# Tuning a minibinder against a Balneolaceae peptidyl-prolyl isomerase

The starting design is a 90-residue minibinder of four helices, set against a peptidyl-prolyl cis-trans isomerase from Balneolaceae, possibly one domain of a larger protein. All structures and binding effects described here are calculated, and none is measured.

Target sequence: MMSKTLWIFFSVIIIGTLTSCDNECKFEPNLDVNQSQLAEDIEKIDAYLAENEIEAEIHPSGIRYVLKRAGDGNKPGNCSQVRVSYEGKLISDGSVFDDATDTIRVFDLQALITGWQIGIPIMKDGGRITLFIPSVYAYGANGRPNNGIPANANLQFEIILYESF

Starting binder: MPSPSKLAERELRELGRKFVRGEISYEELIARSKEVLERAISPKPYLDDLSPEQRVRAILVAGQMAYAEAFEEAAKDDPELRERLRRAFR

Modelled complex:
């Protein structure tokens, strides 16, 4: 009934989904980062928050956040897939490096930057959060220069979590 | 001007169409989707920093909605196929 090409595509997606569901999740975000750089990142983030009169909460990792909506559905686990929309910008100059506010993206949480691995599970499904992510939990000393993210860039993300699996 | 993520979504949909039409192989779908995703800034690390298995999974998860749209388009003349595709991508 389905073409050979469609059947192969279904098999790949189904297998990937089942593999994700079948294993007990043992993944943990890696918090073993350069502490000197983390301290510098936090100082710059806190200065930005003070300058803009933003009152943020402090996660034990050092990430700052504003929980605009906690959500009321499932809480994402470390191995969850997440359906989100978001905007990302550089804290240093406010430039937007990615605007996905008019689309829904699906991500495997453990394949994302550490800042998202830590920050997304603060919410439940239906939540909205602003994350202020130190560079050590993002792209670090290398940055992504071809994509406009310099070395040691601290990032701000506005994120809506629609659903986690 | 469309954002990098919006441009990536459009390109992934086109790759999905080519794959469904048999114009590119599965290997080509993965390789070209990797190139598309590397150009799109997102909350992902560089894909080359992932293990080969993690990389393929990350590509398939990131592209699944765009690929599903290509499947639905290809199945527009077959309502039963269209419904099965929708369930597979939920």

The binder's loop between helices 2 and 3 lies across an aromatic patch on the target, with binder P43 against target Y86, F107, L112, I113 and W116. The start of helix 1 meets target D98, D102 and R105, while helix 3 crosses target Q81 and V106 to D108. Binder F19, F71 and F89 rest on the target's N-terminal helix.

Each round alters the best design so far, called the parent sequence, and is compared with it.

## Round 1: P4Y

Binder P4, in helix 1, only grazes target F97 and D98. Tyrosine here is predicted to weaken binding, and the parent sequence stays. The variant has no reliable pose, so any reason is tentative: proline suits the first turn of a helix, and a large aromatic ring may not fit there.

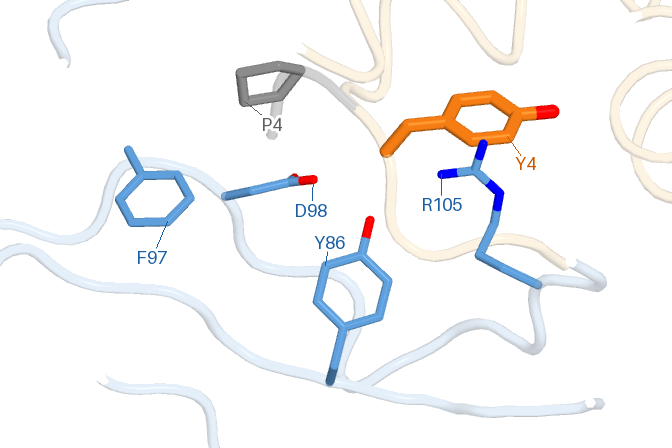
P4Y on the parent's pose near target Y86, F97, D98 and R105, with the old side chain gray, the new one orange and target residues blue. Throughout, dashed lines are the polar contacts of just the one model drawn; the text counts only contacts that most of the models share.

## Round 2: R57W and L81A

Binder R57, in helix 3, packs against target D108 and forms a salt bridge with it. Binder L81, in helix 4, has no lasting target contact. The pair is disfavored by the calculation and dropped, with its placement uncertain. Tryptophan cannot supply the charge, and alanine may loosen the binder's own packing; either could be responsible.

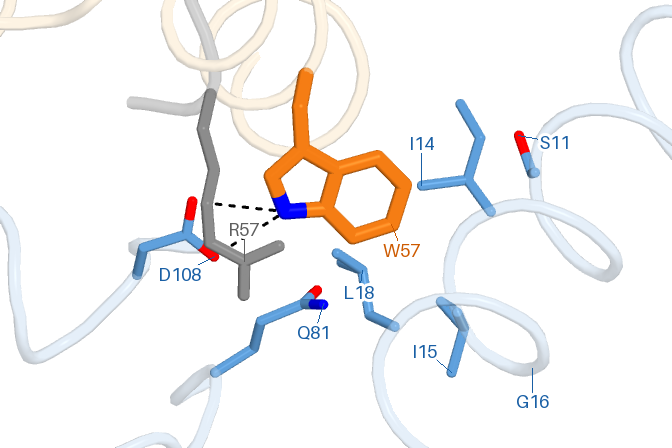
R57W with target residues including L18, Q81 and D108.

## Round 3: E80Q

Binder E80, in helix 4, makes no consistent contact with the target. Predicted affinity is essentially unchanged, and the parent sequence is kept. Glutamine finds no partner either, so this charge probably matters little. Elsewhere, binder F89 leaves target I13.

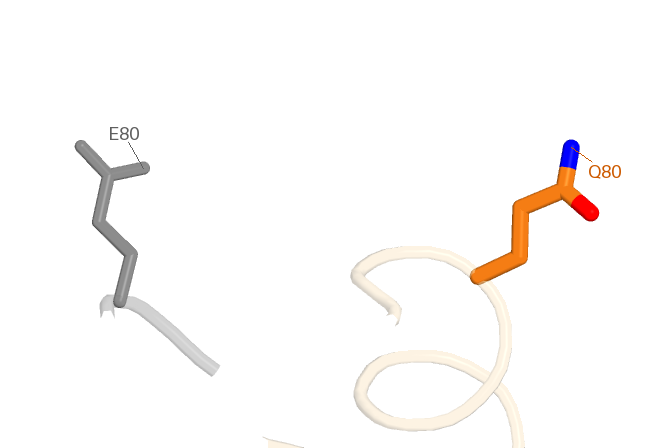
E80Q, with the old binder overlaid on the new pose and no target residue close enough to draw.

## Round 4: M65D

Binder M65, in helix 3, just brushes target V106. Aspartate is predicted to stabilize the complex and is carried forward. It forms a salt bridge with target R83, and the likely benefit is that an underused hydrophobic side chain gives way to a complementary charge. Binder P43 also gains target F157, while binder S3 and S5 gain or lose some hydrogen bonds.

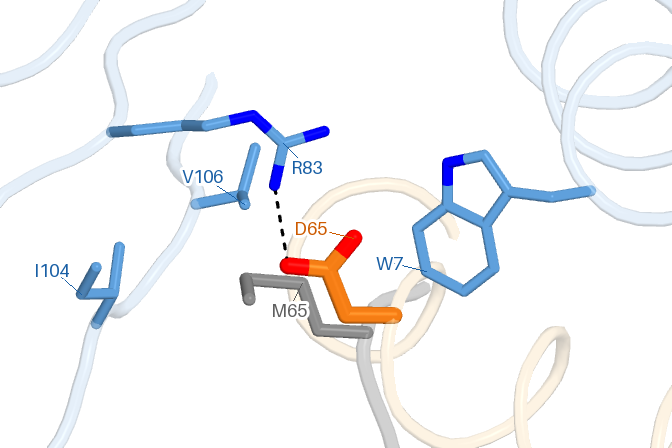
M65D with target W7, R83, I104 and V106.

## Round 5: Q64I

Binder Q64, next door in helix 3, hydrogen-bonds to target Q81. With isoleucine, predicted affinity decreases sharply, and the change is discarded. No dependable pose emerges. Isoleucine's side chain cannot make that bond, and its branched shape may sit poorly against a polar partner.

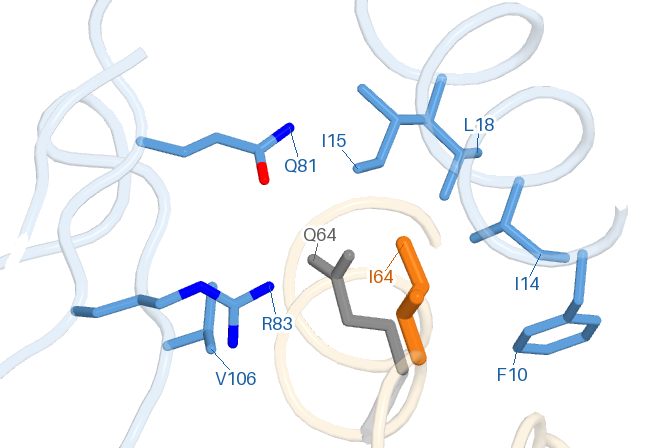
Q64I on the parent's pose, with target residues including Q81, R83 and V106.

## Round 6: S42A and K44L

Both positions lie in the binder's central loop. S42 lightly touches target Y86, D98, F107 and Y139, and K44 hydrogen-bonds through its backbone to target Y139 and R144. The calculation favors the pair, which joins D65 in the parent sequence.

A42 packs against target F97 and D98, with backbone hydrogen bonds to D98 and Y139. L44 keeps lysine's backbone bonds and adds packing against target F107 and L112. Nonpolar side chains plausibly suit this patch better, and removing lysine may ease repulsion from nearby target R105, though the two changes cannot be credited separately. The predicted gain comes despite binder E38 losing its salt bridge to target R144.

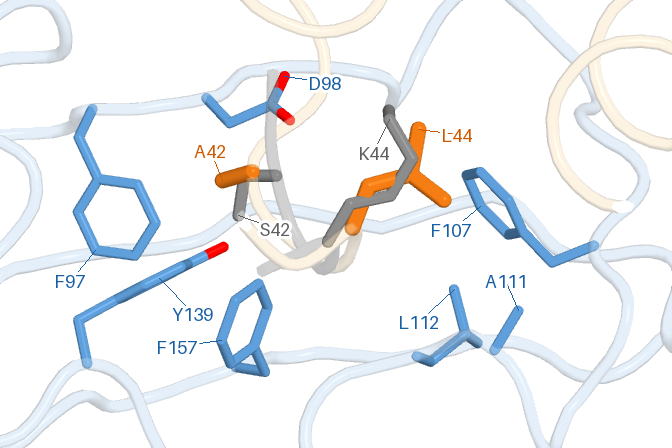
S42A and K44L with target residues including F97, D98, F107, L112 and Y139.

## Round 7: V56S and R57M

In helix 3, binder V56 has no regular target partner, while binder R57 lies against target L18 and pairs with target D108. The result is a large predicted loss, and neither change is kept. The variant cannot be placed with confidence. Methionine gives up the salt bridge, but serine could also weaken the helix.

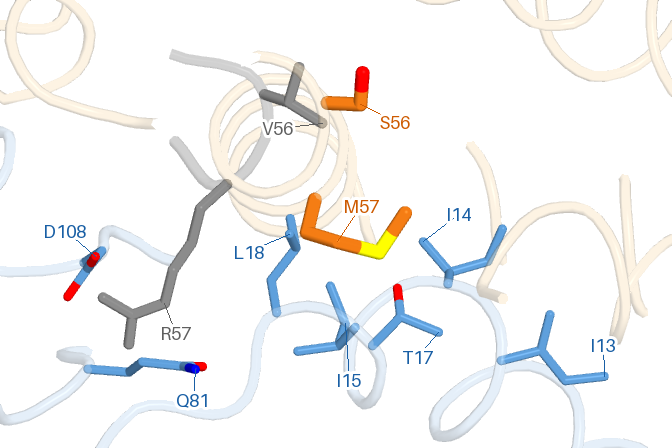
V56S and R57M on the parent's pose, with target residues including I14, L18 and D108.

## Round 8: L60H and A88V

Binder L60, in helix 3, skims target I14 and L18; binder A88, in helix 4, has no persistent target contact. Together the changes are predicted to destabilize the complex severely and are set aside. With no trustworthy pose, the cause is open: histidine may be too polar for those aliphatic neighbors, or valine may disturb helix 4.

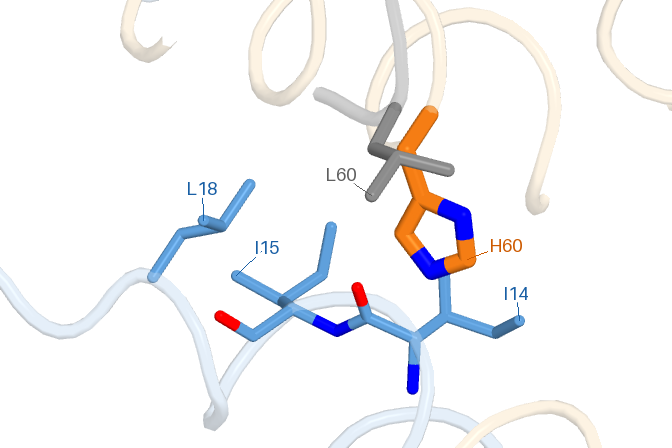
L60H on the parent's pose, with target I14, I15 and L18.

## Round 9: A40E

Binder A40, at the entrance to the central loop, has only glancing contact with target D98 and N147. Glutamate is strongly disfavored by the calculation, so alanine remains. The pose is unresolved, but a longer, acidic side chain could crowd the loop or be repelled by target D98.

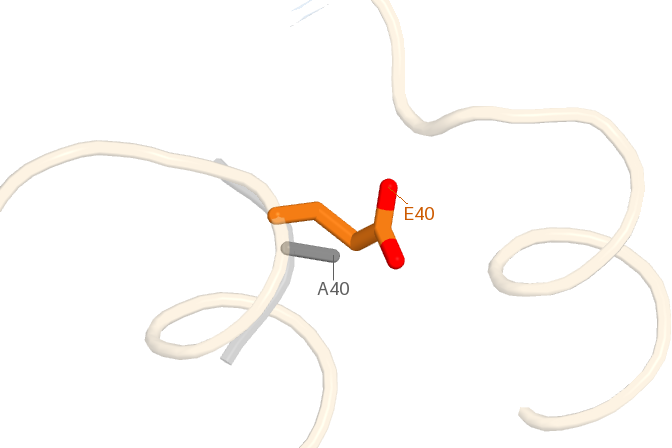
A40E on the parent's pose, with no target residue close enough to draw.

## Round 10: E38M

Binder E38, at the end of helix 2, makes a backbone hydrogen bond to target R144. Predicted affinity decreases with methionine, and the change is not adopted.

M38 holds no stable contact, and the binder shifts. Its L44 gains target F97 and Y139, but its S3 and R39 lose hydrogen bonds to target D99 and N147. Methionine has the same backbone, so the contacts explain this only partly; glutamate's charge may help orient the binder near target R144.

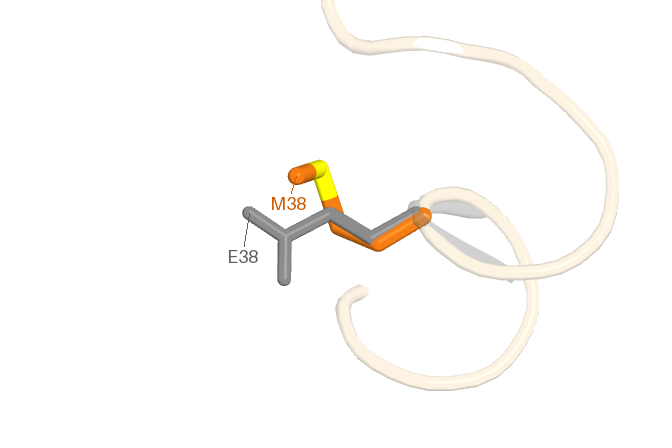
E38M, with the old binder overlaid on the new pose and no target residue near enough to show.

## Round 11: I41P and P45I

In the central loop, binder I41 packs against target R105 and F107. Binder P45 rests on target A111 and L112, with a backbone hydrogen bond to target R144. The pair brings a large predicted gain and enters the parent sequence.

The pose shifts, and P41 now lies against target R144 and N147. I45 retains proline's contacts, reaches target I113 and adds a backbone-to-backbone hydrogen bond with target A111. Proline lacks an amide hydrogen, so replacing it at 45 plausibly frees a donor, while introducing it at 41 may stiffen the loop. Neither change is tested alone. Binder A42 also trades its backbone bond to target D98 for one to Y86.

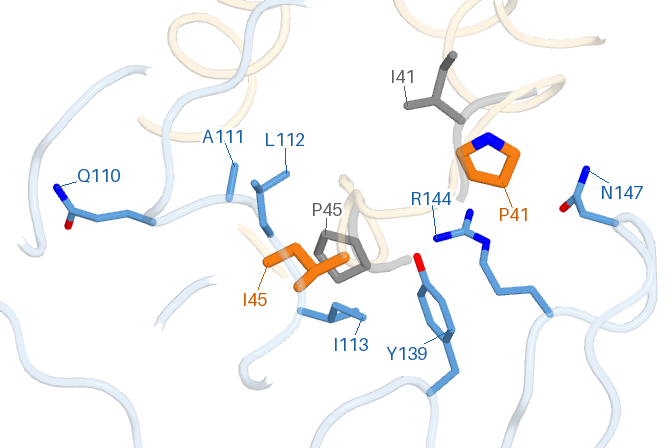
I41P and P45I with target residues including A111, L112, I113, R144 and N147.

## Round 12: L44V and D65R

Binder L44 packs against target F107, A111 and L112, with backbone bonds to Y139 and R144. Binder D65 pairs with target R83 and touches V106. These changes are predicted to weaken binding greatly, and the parent sequence stands.

The shorter V44 keeps only target F107 and the bond to R144. R65 hydrogen-bonds to the backbone of target I104, but the salt bridge is gone. Both thinner packing and a positive charge near target R83 could contribute.

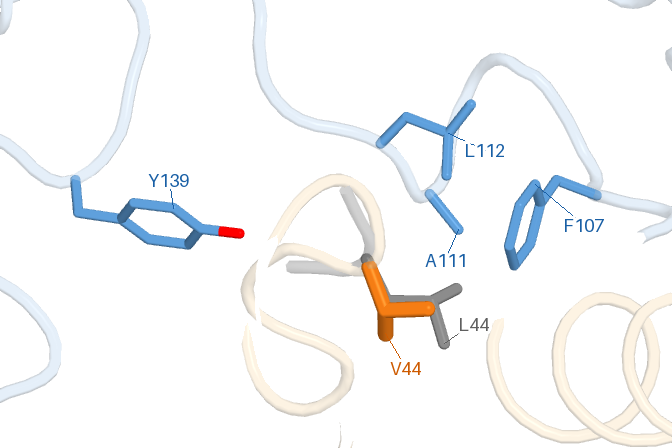
L44V with target F107, A111, L112 and Y139.

## Round 13: R84F and F89I

In helix 4, binder R84 has no settled target contact, and binder F89 packs against target F10. The calculation shows no clear preference, so the parent sequence is retained. F84 picks up target I8 and V12, while I89 loses its hold. The effects may cancel, or packing on this target helix may count for little.

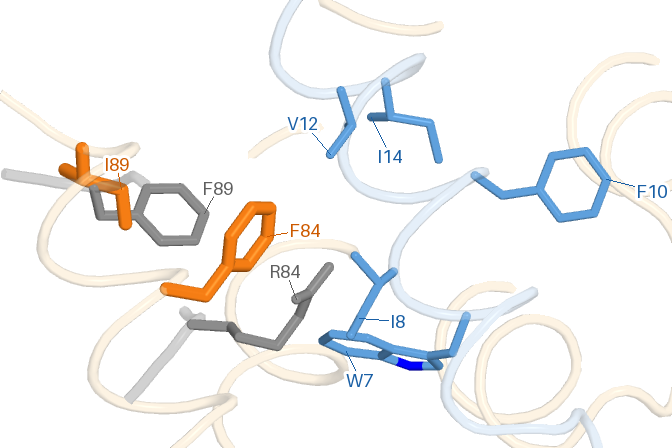
R84F and F89I with target W7, I8, F10, V12 and I14.

## Round 14: A42V and R57N

Binder A42 sits against target F97 and Y139, its backbone bonded to Y86, and binder R57 forms its salt bridge with target D108. The outcome is a predicted loss, and both changes are dropped.

V42 packs against target F107 instead, with backbone bonds to Y139 and R144, while binder L44 loses its own bond to R144. N57 reaches target D108 with only a neutral hydrogen bond. Valine's bulk may reseat the loop, and asparagine probably grips less firmly; their shares are unknown.

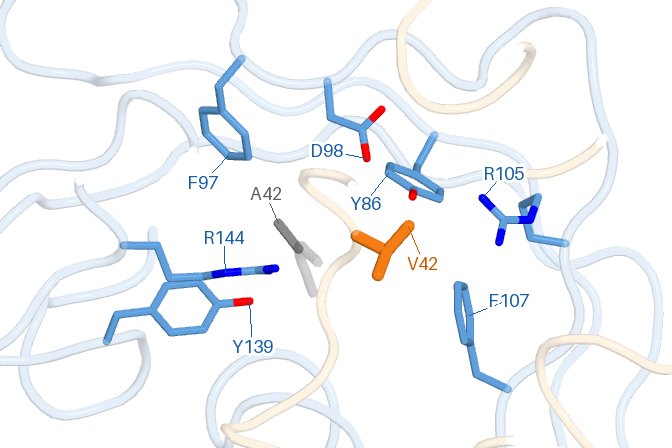
A42V with target residues including Y86, F97, F107, Y139 and R144.

## Round 15: S5D

Binder S5, in helix 1, hydrogen-bonds to target Y86, D98 and R105 and packs against A100 and R105. Aspartate is predicted to destabilize the complex markedly and is not kept. The binder adopts a different pose in which D5 has no lasting contact. A carboxylate cannot donate a hydrogen bond as serine does, and it probably repels target D98.

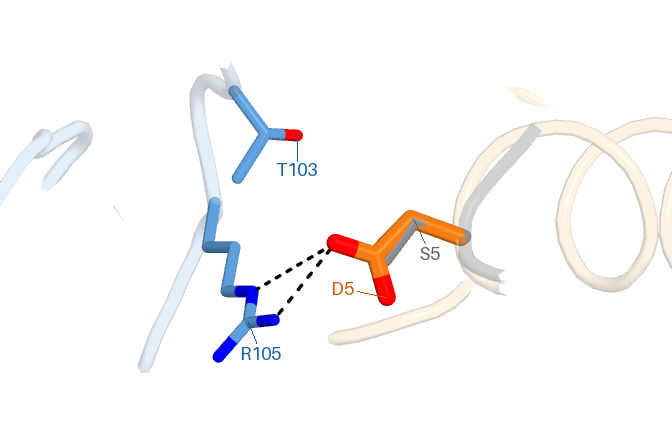
S5D with target T103 and R105, the old binder overlaid on the new pose.

## The resulting design

The best design comes from round 11 and carries I41P, S42A, K44L, P45I and M65D. Its modelled interface is confident, and its predicted binding is far stronger than the starting design's.

Final binder: MPSPSKLAERELRELGRKFVRGEISYEELIARSKEVLERAPAPLIYLDDLSPEQRVRAILVAGQDAYAEAFEEAAKDDPELRERLRRAFR

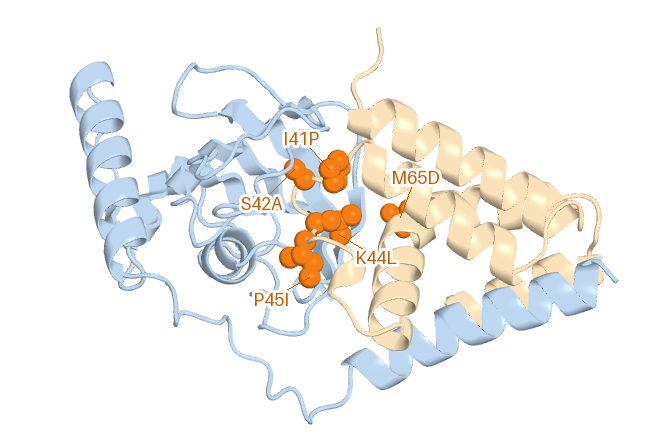
The whole final complex, with the target pale blue, the binder pale orange and side chains that differ from the start as orange spheres.

## What this target wants

The predictions favor a nonpolar central loop with its backbone available for hydrogen bonding. In the binder, that means proline at 41, a small residue at 42, P43 against target Y86 and W116, and leucine and isoleucine at 44 and 45 over target A111 and L112. These preferences come from paired changes, and P43 itself is never varied.

Around that loop, the calculation favors matched polar partners: binder S5 with target Y86, D98 and R105, binder Q64 with target Q81, and binder D65 with target R83. Binder R57 opposite target D108 also looks worth keeping, although it is only ever replaced alongside another change.

The predictions argue against acidic side chains at binder 5 and 40, both near target D98, and against tyrosine at 4, methionine at 38 and isoleucine at 64. Helix 4 appears more tolerant at positions 80, 84 and 89, where the changes tried leave predicted affinity about the same.